Scientist: How does a nanobody grip a helical surface where exposed hydrocarbon lies among charged and polar side chains? The target is the bacterial putative nitrogen regulatory protein P-II glnB-like protein 1.

Target: MKMIQAIVRPEKANDVVLSLEKTGILALTRMDVMGHGRQRGIHVGTIHYAEIAKVFFMIVVENHDMDRAVNAIRIAACTGNPGDGKIFVSSLLESRTIRESGKSVASQKITDHESTPLSGKGV

Starting nanobody: QVQLQESGGGLVQPGGSLRLSCAASGRTISTDDGSWFRQAPGKEREFVAVAFAPGGTTFYADSVQGRFTVSRDDAKNTVYLQMNSLKPEDTAVYYCAIFPSGSGGKFIEYWGQGTQVTVSS

Computed backbone of the complex, before any changes:
Amino acid sequence: MKMIQAIVRPEKANDVVLSLEKTGILALTRMDVMGHGRQRGIHVGTIHYAEIAKVFFMIVVENHDMDRAVNAIRIAACTGNPGDGKIFVSSLLESRTIRESGKSVASQKITDHESTPLSGKGV
Amino acid sequence: QVQLQESGGGLVQPGGSLRLSCAASGRTISTDDGSWFRQAPGKEREFVAVAFAPGGTTFYADSVQGRFTVSRDDAKNTVYLQMNSLKPEDTAVYYCAIFPSGSGGKFIEYWGQGTQVTVSS
């Protein structure tokens, strides 16, 4: 599996989501962040902002989907100018769904199961 | 030595139509994303349209949705952009861009030299 982390312009963020959806990539997390990059902030009148608002995406994909996901982001987010952002791709050792431990009660103490729930101990 | 050659640009009146072609050589592009970008004088390059591969799903910038259609002919190794209901604000150099699959994280892309589209009365 691969982890894709993308930092993009806020005005491109919705297009990135739509582009990924068109390629079949639906599971993502996004965050509003502040960046300090090569652009070195912005000026609004006489005020200098050292950090610039960006949107961060975190996306986990299978190895065979990596290029598709990266290309969908690049196509939607690119303007060709400084401040377009950056994409980081890393290998992921594993990913676990948090609720899986609850389901691991298979012989698990509460399997098929609704007919006789026991208080104080799951099955 | 992958080469992309755009053609079909020119001068057209508002409301007119043009069809751009992007012929690829040196690589079979049938499994690649075929896209169009444009750059007006003094402006940033912007996304116009993409035909994703495989599957043929398309995606458009809001400013061209409903007026432009991207397509591909894999037998001719070519990507097209049909531009209808053209407006003065569509005036730009149009670039074909190919985004290969299977690059192994190298972020490879190929660009054409561009074709001028001018919408003016």

Colleague: It has to cover the hydrocarbon while giving the polar groups partners. Here the nanobody's F37, F47, V50 and F99 surround target I75. Its CDR2 lies along the helix carrying K22, and its CDR3 hydrogen-bonds to D67 and N71 and forms a salt bridge with R74. Numbering is sequential along each chain, rather than by an antibody scheme. All structures and outcomes here are computed, not measured.

Scientist: How does F59W, in CDR2, bind compared with the start?

Colleague: More tightly, by prediction, so it becomes the working design. Tryptophan keeps phenylalanine's contacts with target D15, L18, S19 and K22 and also reaches A76. The larger ring probably covers more surface between the helices.

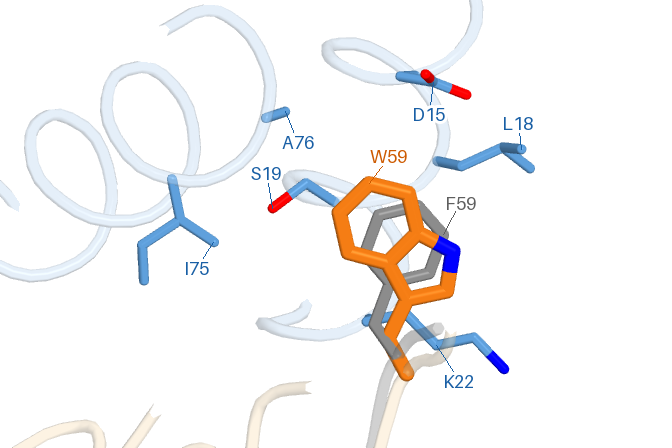
F59W near target D15, L18, S19, K22 and A76, with the old side chain gray, the new one orange and the target blue. Each close-up shows one of several predicted models, with close polar atoms joined by dashes; the text follows the consensus of the predictions, so the two can differ.

Scientist: What do F99V, S103D and I108Q, all in CDR3, do to the complex?

Colleague: They greatly weaken it in the model, and are dropped. F99 lies against target N71, R74 and I75, while the backbones at 103 and 108 bond to D67 and R74. The variant has no reliable pose. Losing the ring or putting an acid near D67 could each hurt.

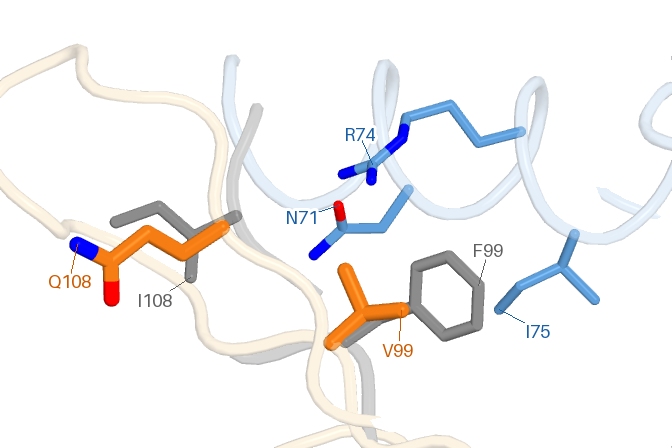
F99V and I108Q laid onto the earlier pose, beside target N71, R74 and I75.

Scientist: Does W59F, with P100V and G102L in CDR3, damage the interface?

Colleague: No, predicted binding holds about level, and the working design stays. Position 59 loses target D15 and A76, and CDR3 loses backbone bonds to N71 and D67. New contacts may compensate: binder F37 with C78, S101 with D67, and F107 with M66.

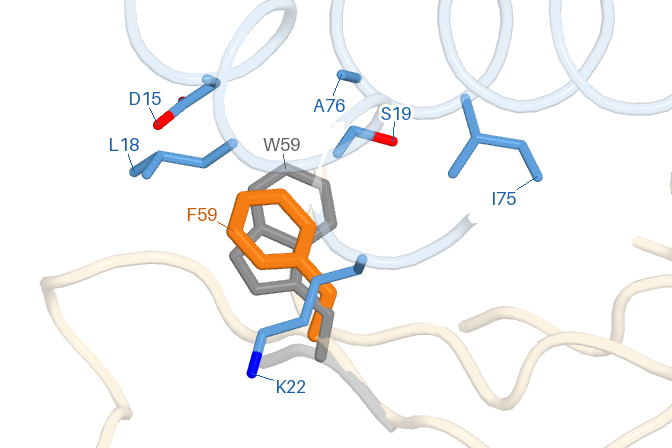
W59F beside target D15, L18, S19, K22 and A76.

Scientist: Is V50L, in CDR2, tolerated?

Colleague: No, predicted affinity falls sharply, so valine stays. V50 touches target I75, and with leucine no dependable pose emerges. Both are hydrophobic, so I suspect the longer side chain crowds a snug space.

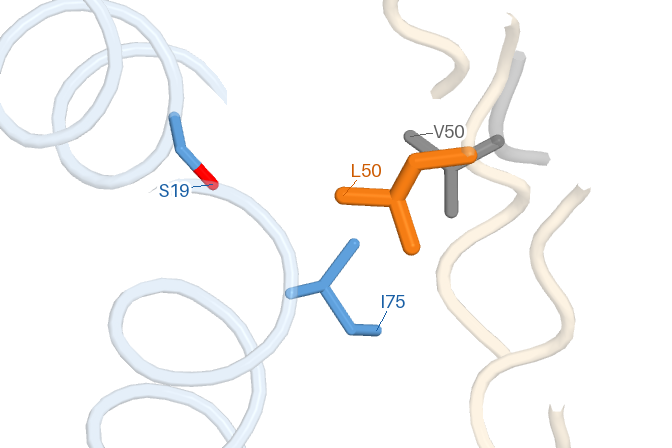
V50L near target S19 and I75.

Scientist: How does a variant with P54Y and T57S in CDR2, plus I108K, compare?

Colleague: It is predicted to bind more tightly and becomes the working design. Proline only grazes target R68, whereas tyrosine lies against R68 and T23, as suits a broad ring. S57 trades threonine's packing on K22 for a hydrogen bond to its backbone. Position 108 loses its backbone bond to R74, but binder F107 gains one and reaches M66. No single substitution can take the credit.

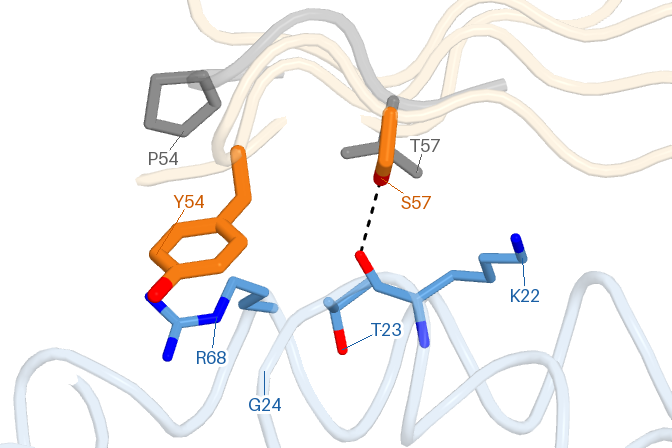
P54Y and T57S beside target K22, T23, G24 and R68.

Scientist: What is the effect of Y54S, W59F and, in CDR3, K106N?

Colleague: The modelled complex weakens, so none is kept. Serine loses target T23 and scarcely reaches R68, and phenylalanine loses A76. Position 106 has no lasting contact either way, so reduced aromatic coverage is the likelier cause.

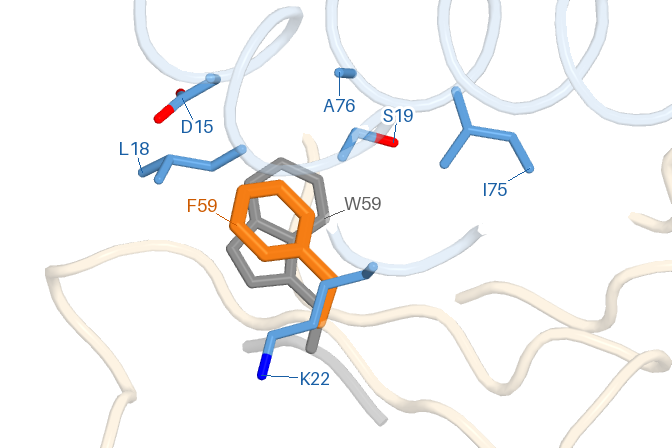
W59F with target D15, L18, S19, K22 and A76.

Scientist: Does S101T, in CDR3, harm the interface?

Colleague: No, binding is expected to hold, though without a gain it isn't adopted. Either small hydroxyl side chain just brushes target D67 and N71. Elsewhere, binder D33 gains a hydrogen bond to N71 while F107 loses its contacts.

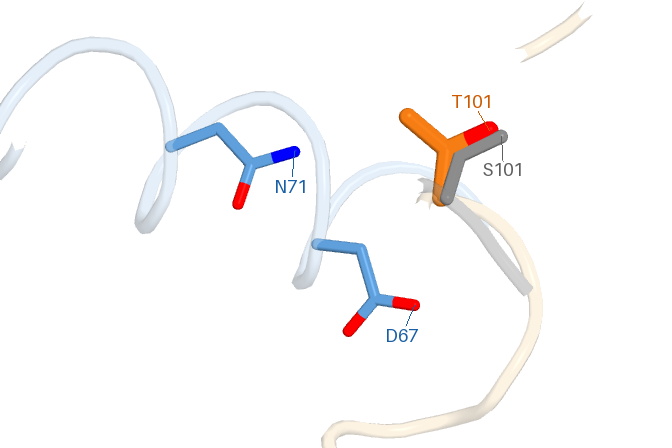
S101T near target D67 and N71.

Scientist: Can CDR3 take E109H without losing affinity?

Colleague: No, predicted affinity drops, and glutamate stays. Histidine still touches and hydrogen-bonds to target R74, but the salt bridge is gone. A mostly neutral ring is probably a poorer partner for arginine than a carboxylate.

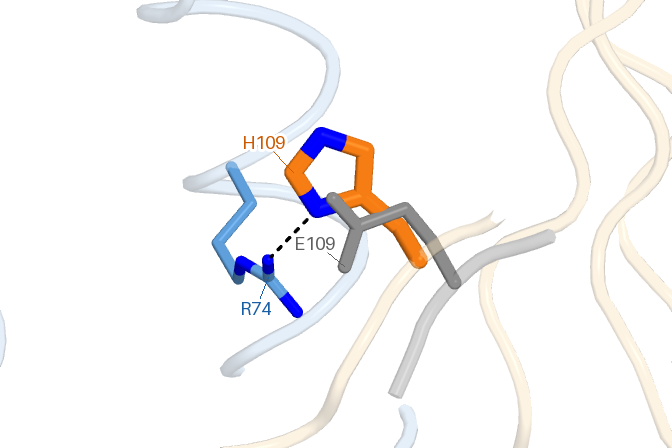
E109H beside target R74.

Scientist: How does G34A, in CDR1, fare together with Y54S and W59F?

Colleague: The variant is predicted to bind more weakly and is set aside. Neither residue at 34 holds a target contact. Position 54 again loses T23 and most of its contact with R68, while 59 loses D15 and A76. That points toward the smaller CDR2 side chains, without clearing alanine.

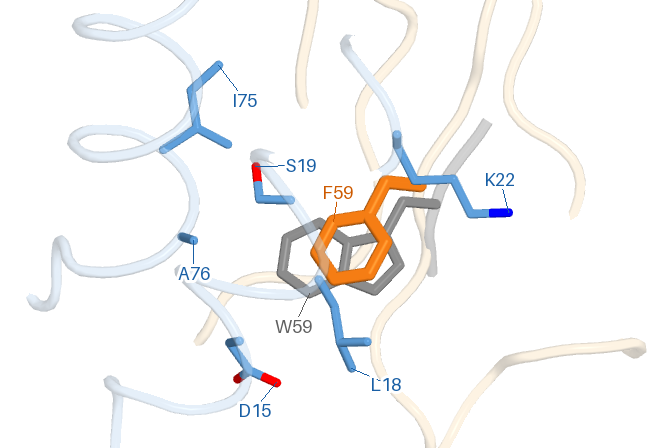
W59F alongside target D15, L18, S19, K22 and A76.

Scientist: What do F99I, G102A and S103G do?

Colleague: They weaken the modelled complex severely and are discarded. In the working design, F99 covers target N71, R74 and I75, and the backbones at 102 and 103 bond to D67. The variant has no trustworthy pose, which could reflect the missing ring, an altered turn, or both.

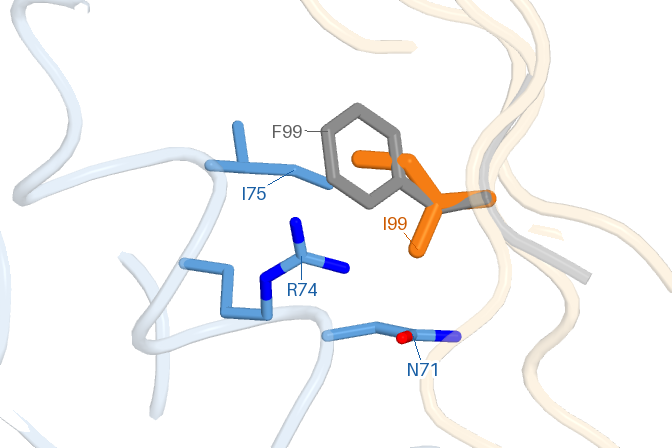
F99I laid onto the earlier pose, with target N71, R74 and I75.

Scientist: Does D33Y, in CDR1, damage the interface?

Colleague: Yes, predicted binding suffers badly, so aspartate stays. D33 only skims target N71 and I75, yet tyrosine leaves the model without a convincing pose. Light contact need not mean spare room, and the ring may simply not fit.

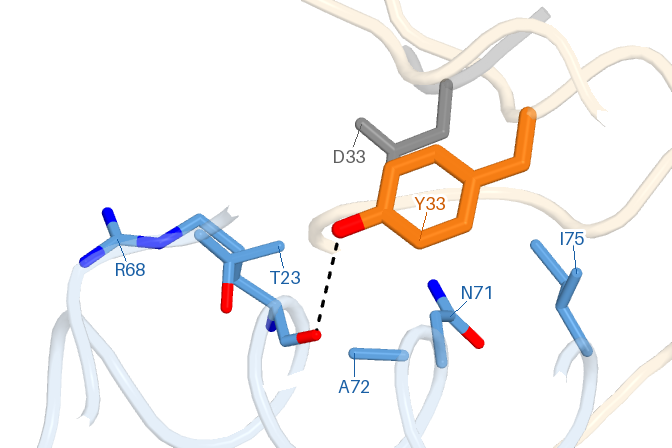
D33Y near target T23, R68, N71, A72 and I75.

Scientist: Are Y54G, W59F and, in CDR3, F107Y tolerated together?

Colleague: No, predicted affinity declines, and the working design stands. Glycine gives up target T23 and R68, and F59 misses A76. Y107 loses phenylalanine's packing on M66 and V70 and its backbone bond to R74. Any of these losses could contribute.

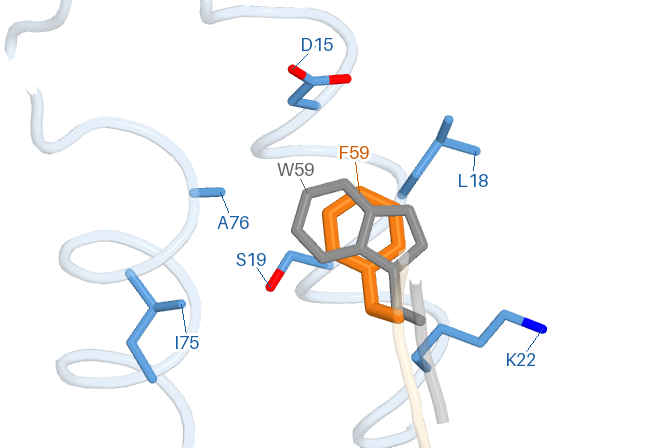
W59F near target D15, L18, S19, K22 and A76.

Scientist: How does F107R alone compare?

Colleague: It binds far more weakly by prediction, and isn't kept. No reliable pose remains. Arginine would put a positive charge by the hydrophobic M66 and V70 and close to target R74, a plausible mismatch.

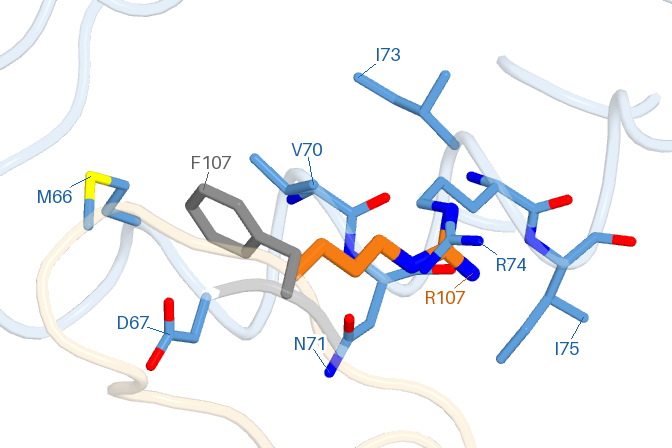
F107R laid onto the earlier pose, near target M66, V70 and R74.

Scientist: What does F52D, in CDR2, do to the complex?

Colleague: It greatly weakens it in the model, so phenylalanine stays. The ring rests on target K22 and T23, and with aspartate the pose becomes uncertain. An acid near lysine sounds attractive, but nonpolar coverage seems to matter more here.

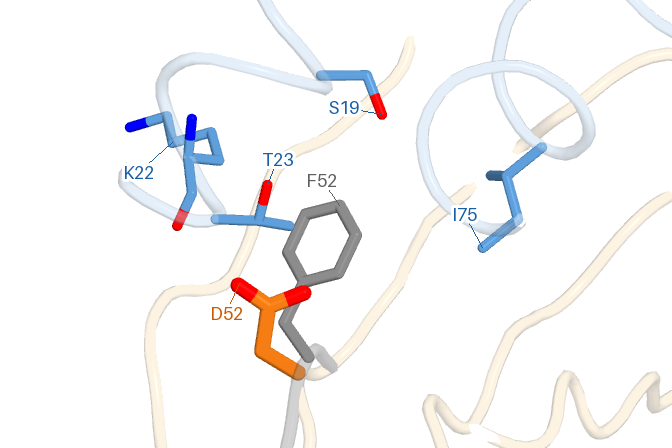
F52D laid onto the earlier pose, beside target K22 and T23.

Scientist: Does F52M hurt the interface?

Colleague: Yes, predicted binding suffers heavily, and it too is dropped. No dependable pose replaces the packing on target K22 and T23. Methionine is nonpolar but flexible, which suggests the ring's shape matters too.

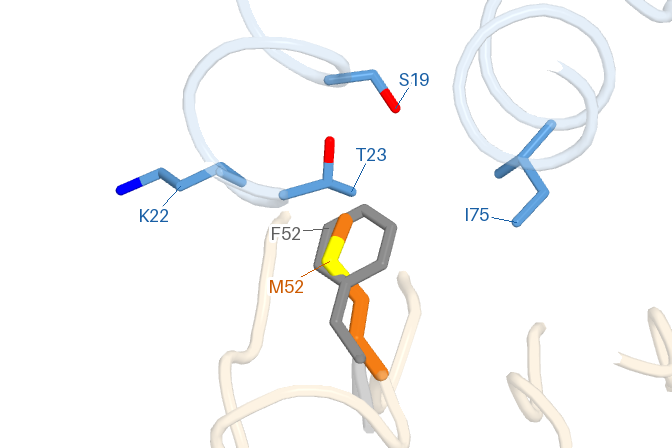
F52M beside target S19, K22, T23 and I75.

Scientist: Is G55K, in CDR2, tolerated?

Colleague: Yes, predicted affinity even improves, making this the working design. Neither glycine nor lysine holds a target contact. Binder D33 gains I75 and F107 loses M66, but these shifts don't explain the improvement.

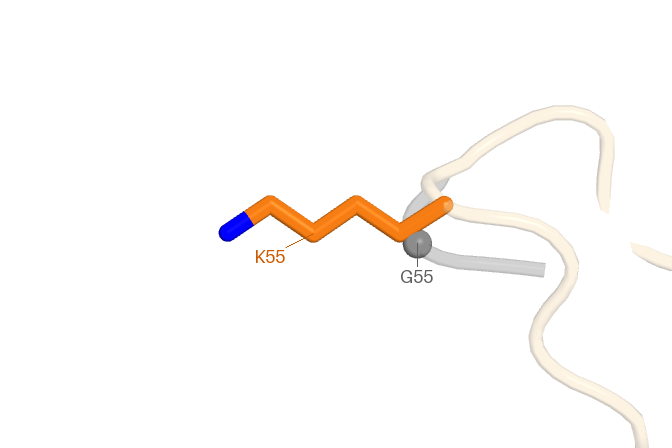
G55K, with no target residue close enough to be drawn.

Scientist: How does the F52H variant compare?

Colleague: It is expected to bind far more weakly, so F52 remains. Phenylalanine here touches target K22, T23 and A72, while histidine keeps only T23. A smaller, more polar ring apparently cannot cover the same patch.

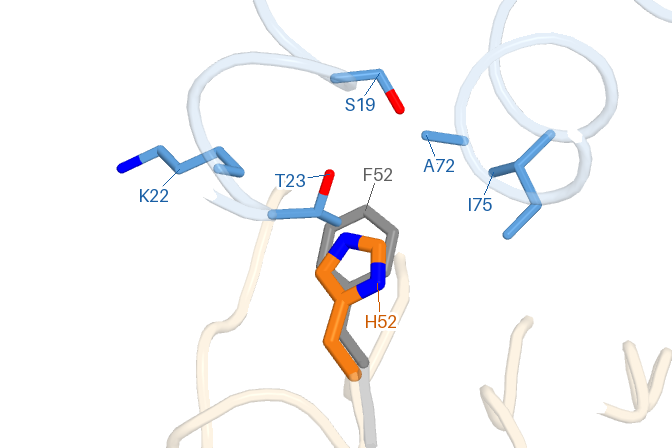
F52H near target K22, T23 and A72.

Scientist: What does F99V do by itself?

Colleague: It sharply weakens the predicted complex and isn't adopted. Valine still touches target N71 and I75 but loses R74, and binder F37 loses I75. The ring probably both covers the arginine and supports the cluster around I75. Its loss could account for the earlier setbacks involving position 99, though their other substitutions may also hurt.

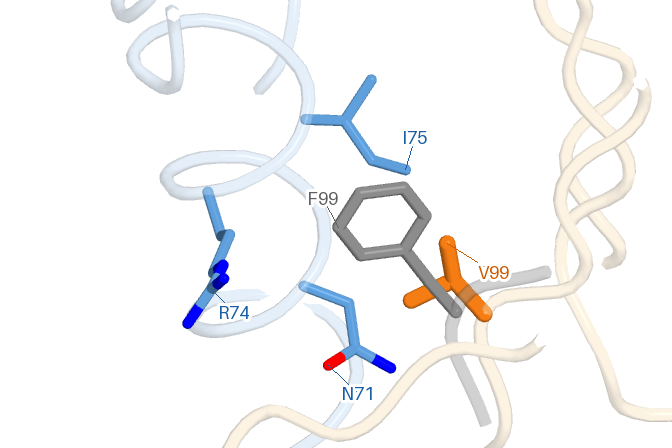
F99V beside target N71, R74 and I75.

Scientist: Which design comes out best overall?

Colleague: The one carrying P54Y, G55K, T57S, W59 in place of F59, and I108K. It is predicted to bind far better than the start, with a confidently modelled interface.

Final nanobody: QVQLQESGGGLVQPGGSLRLSCAASGRTISTDDGSWFRQAPGKEREFVAVAFAYKGSTWYADSVQGRFTVSRDDAKNTVYLQMNSLKPEDTAVYYCAIFPSGSGGKFKEYWGQGTQVTVSS

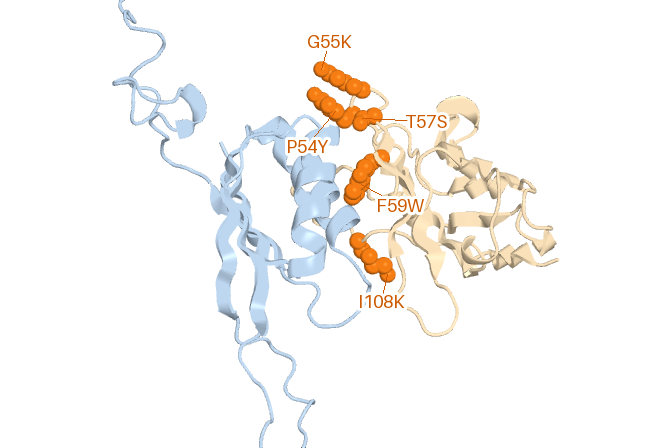
The final complex, with the target pale blue, the binder pale orange and the side chains that differ from the start as orange spheres.

Scientist: So what does this target want from a binder?

Colleague: The predictions favor a close-fitting cluster around target I75, made of binder F37, F47, V50 and F99, with a small residue such as aspartate at 33. They favor phenylalanine at 52 over K22, T23 and A72, tryptophan at 59 reaching A76, and glutamate at 109 opposite R74. CDR3 backbone bonds to D67 and N71 complete the interface, though some can be traded away. Y54, S57 and K108 are supported only as a group, and K55 helps for no evident reason.

They disfavor extra bulk at 33 or 50, the smaller or more polar replacements tried at 52 and 99, arginine at 107, loss of the charge at 109, and shrinking 54 and 59 together.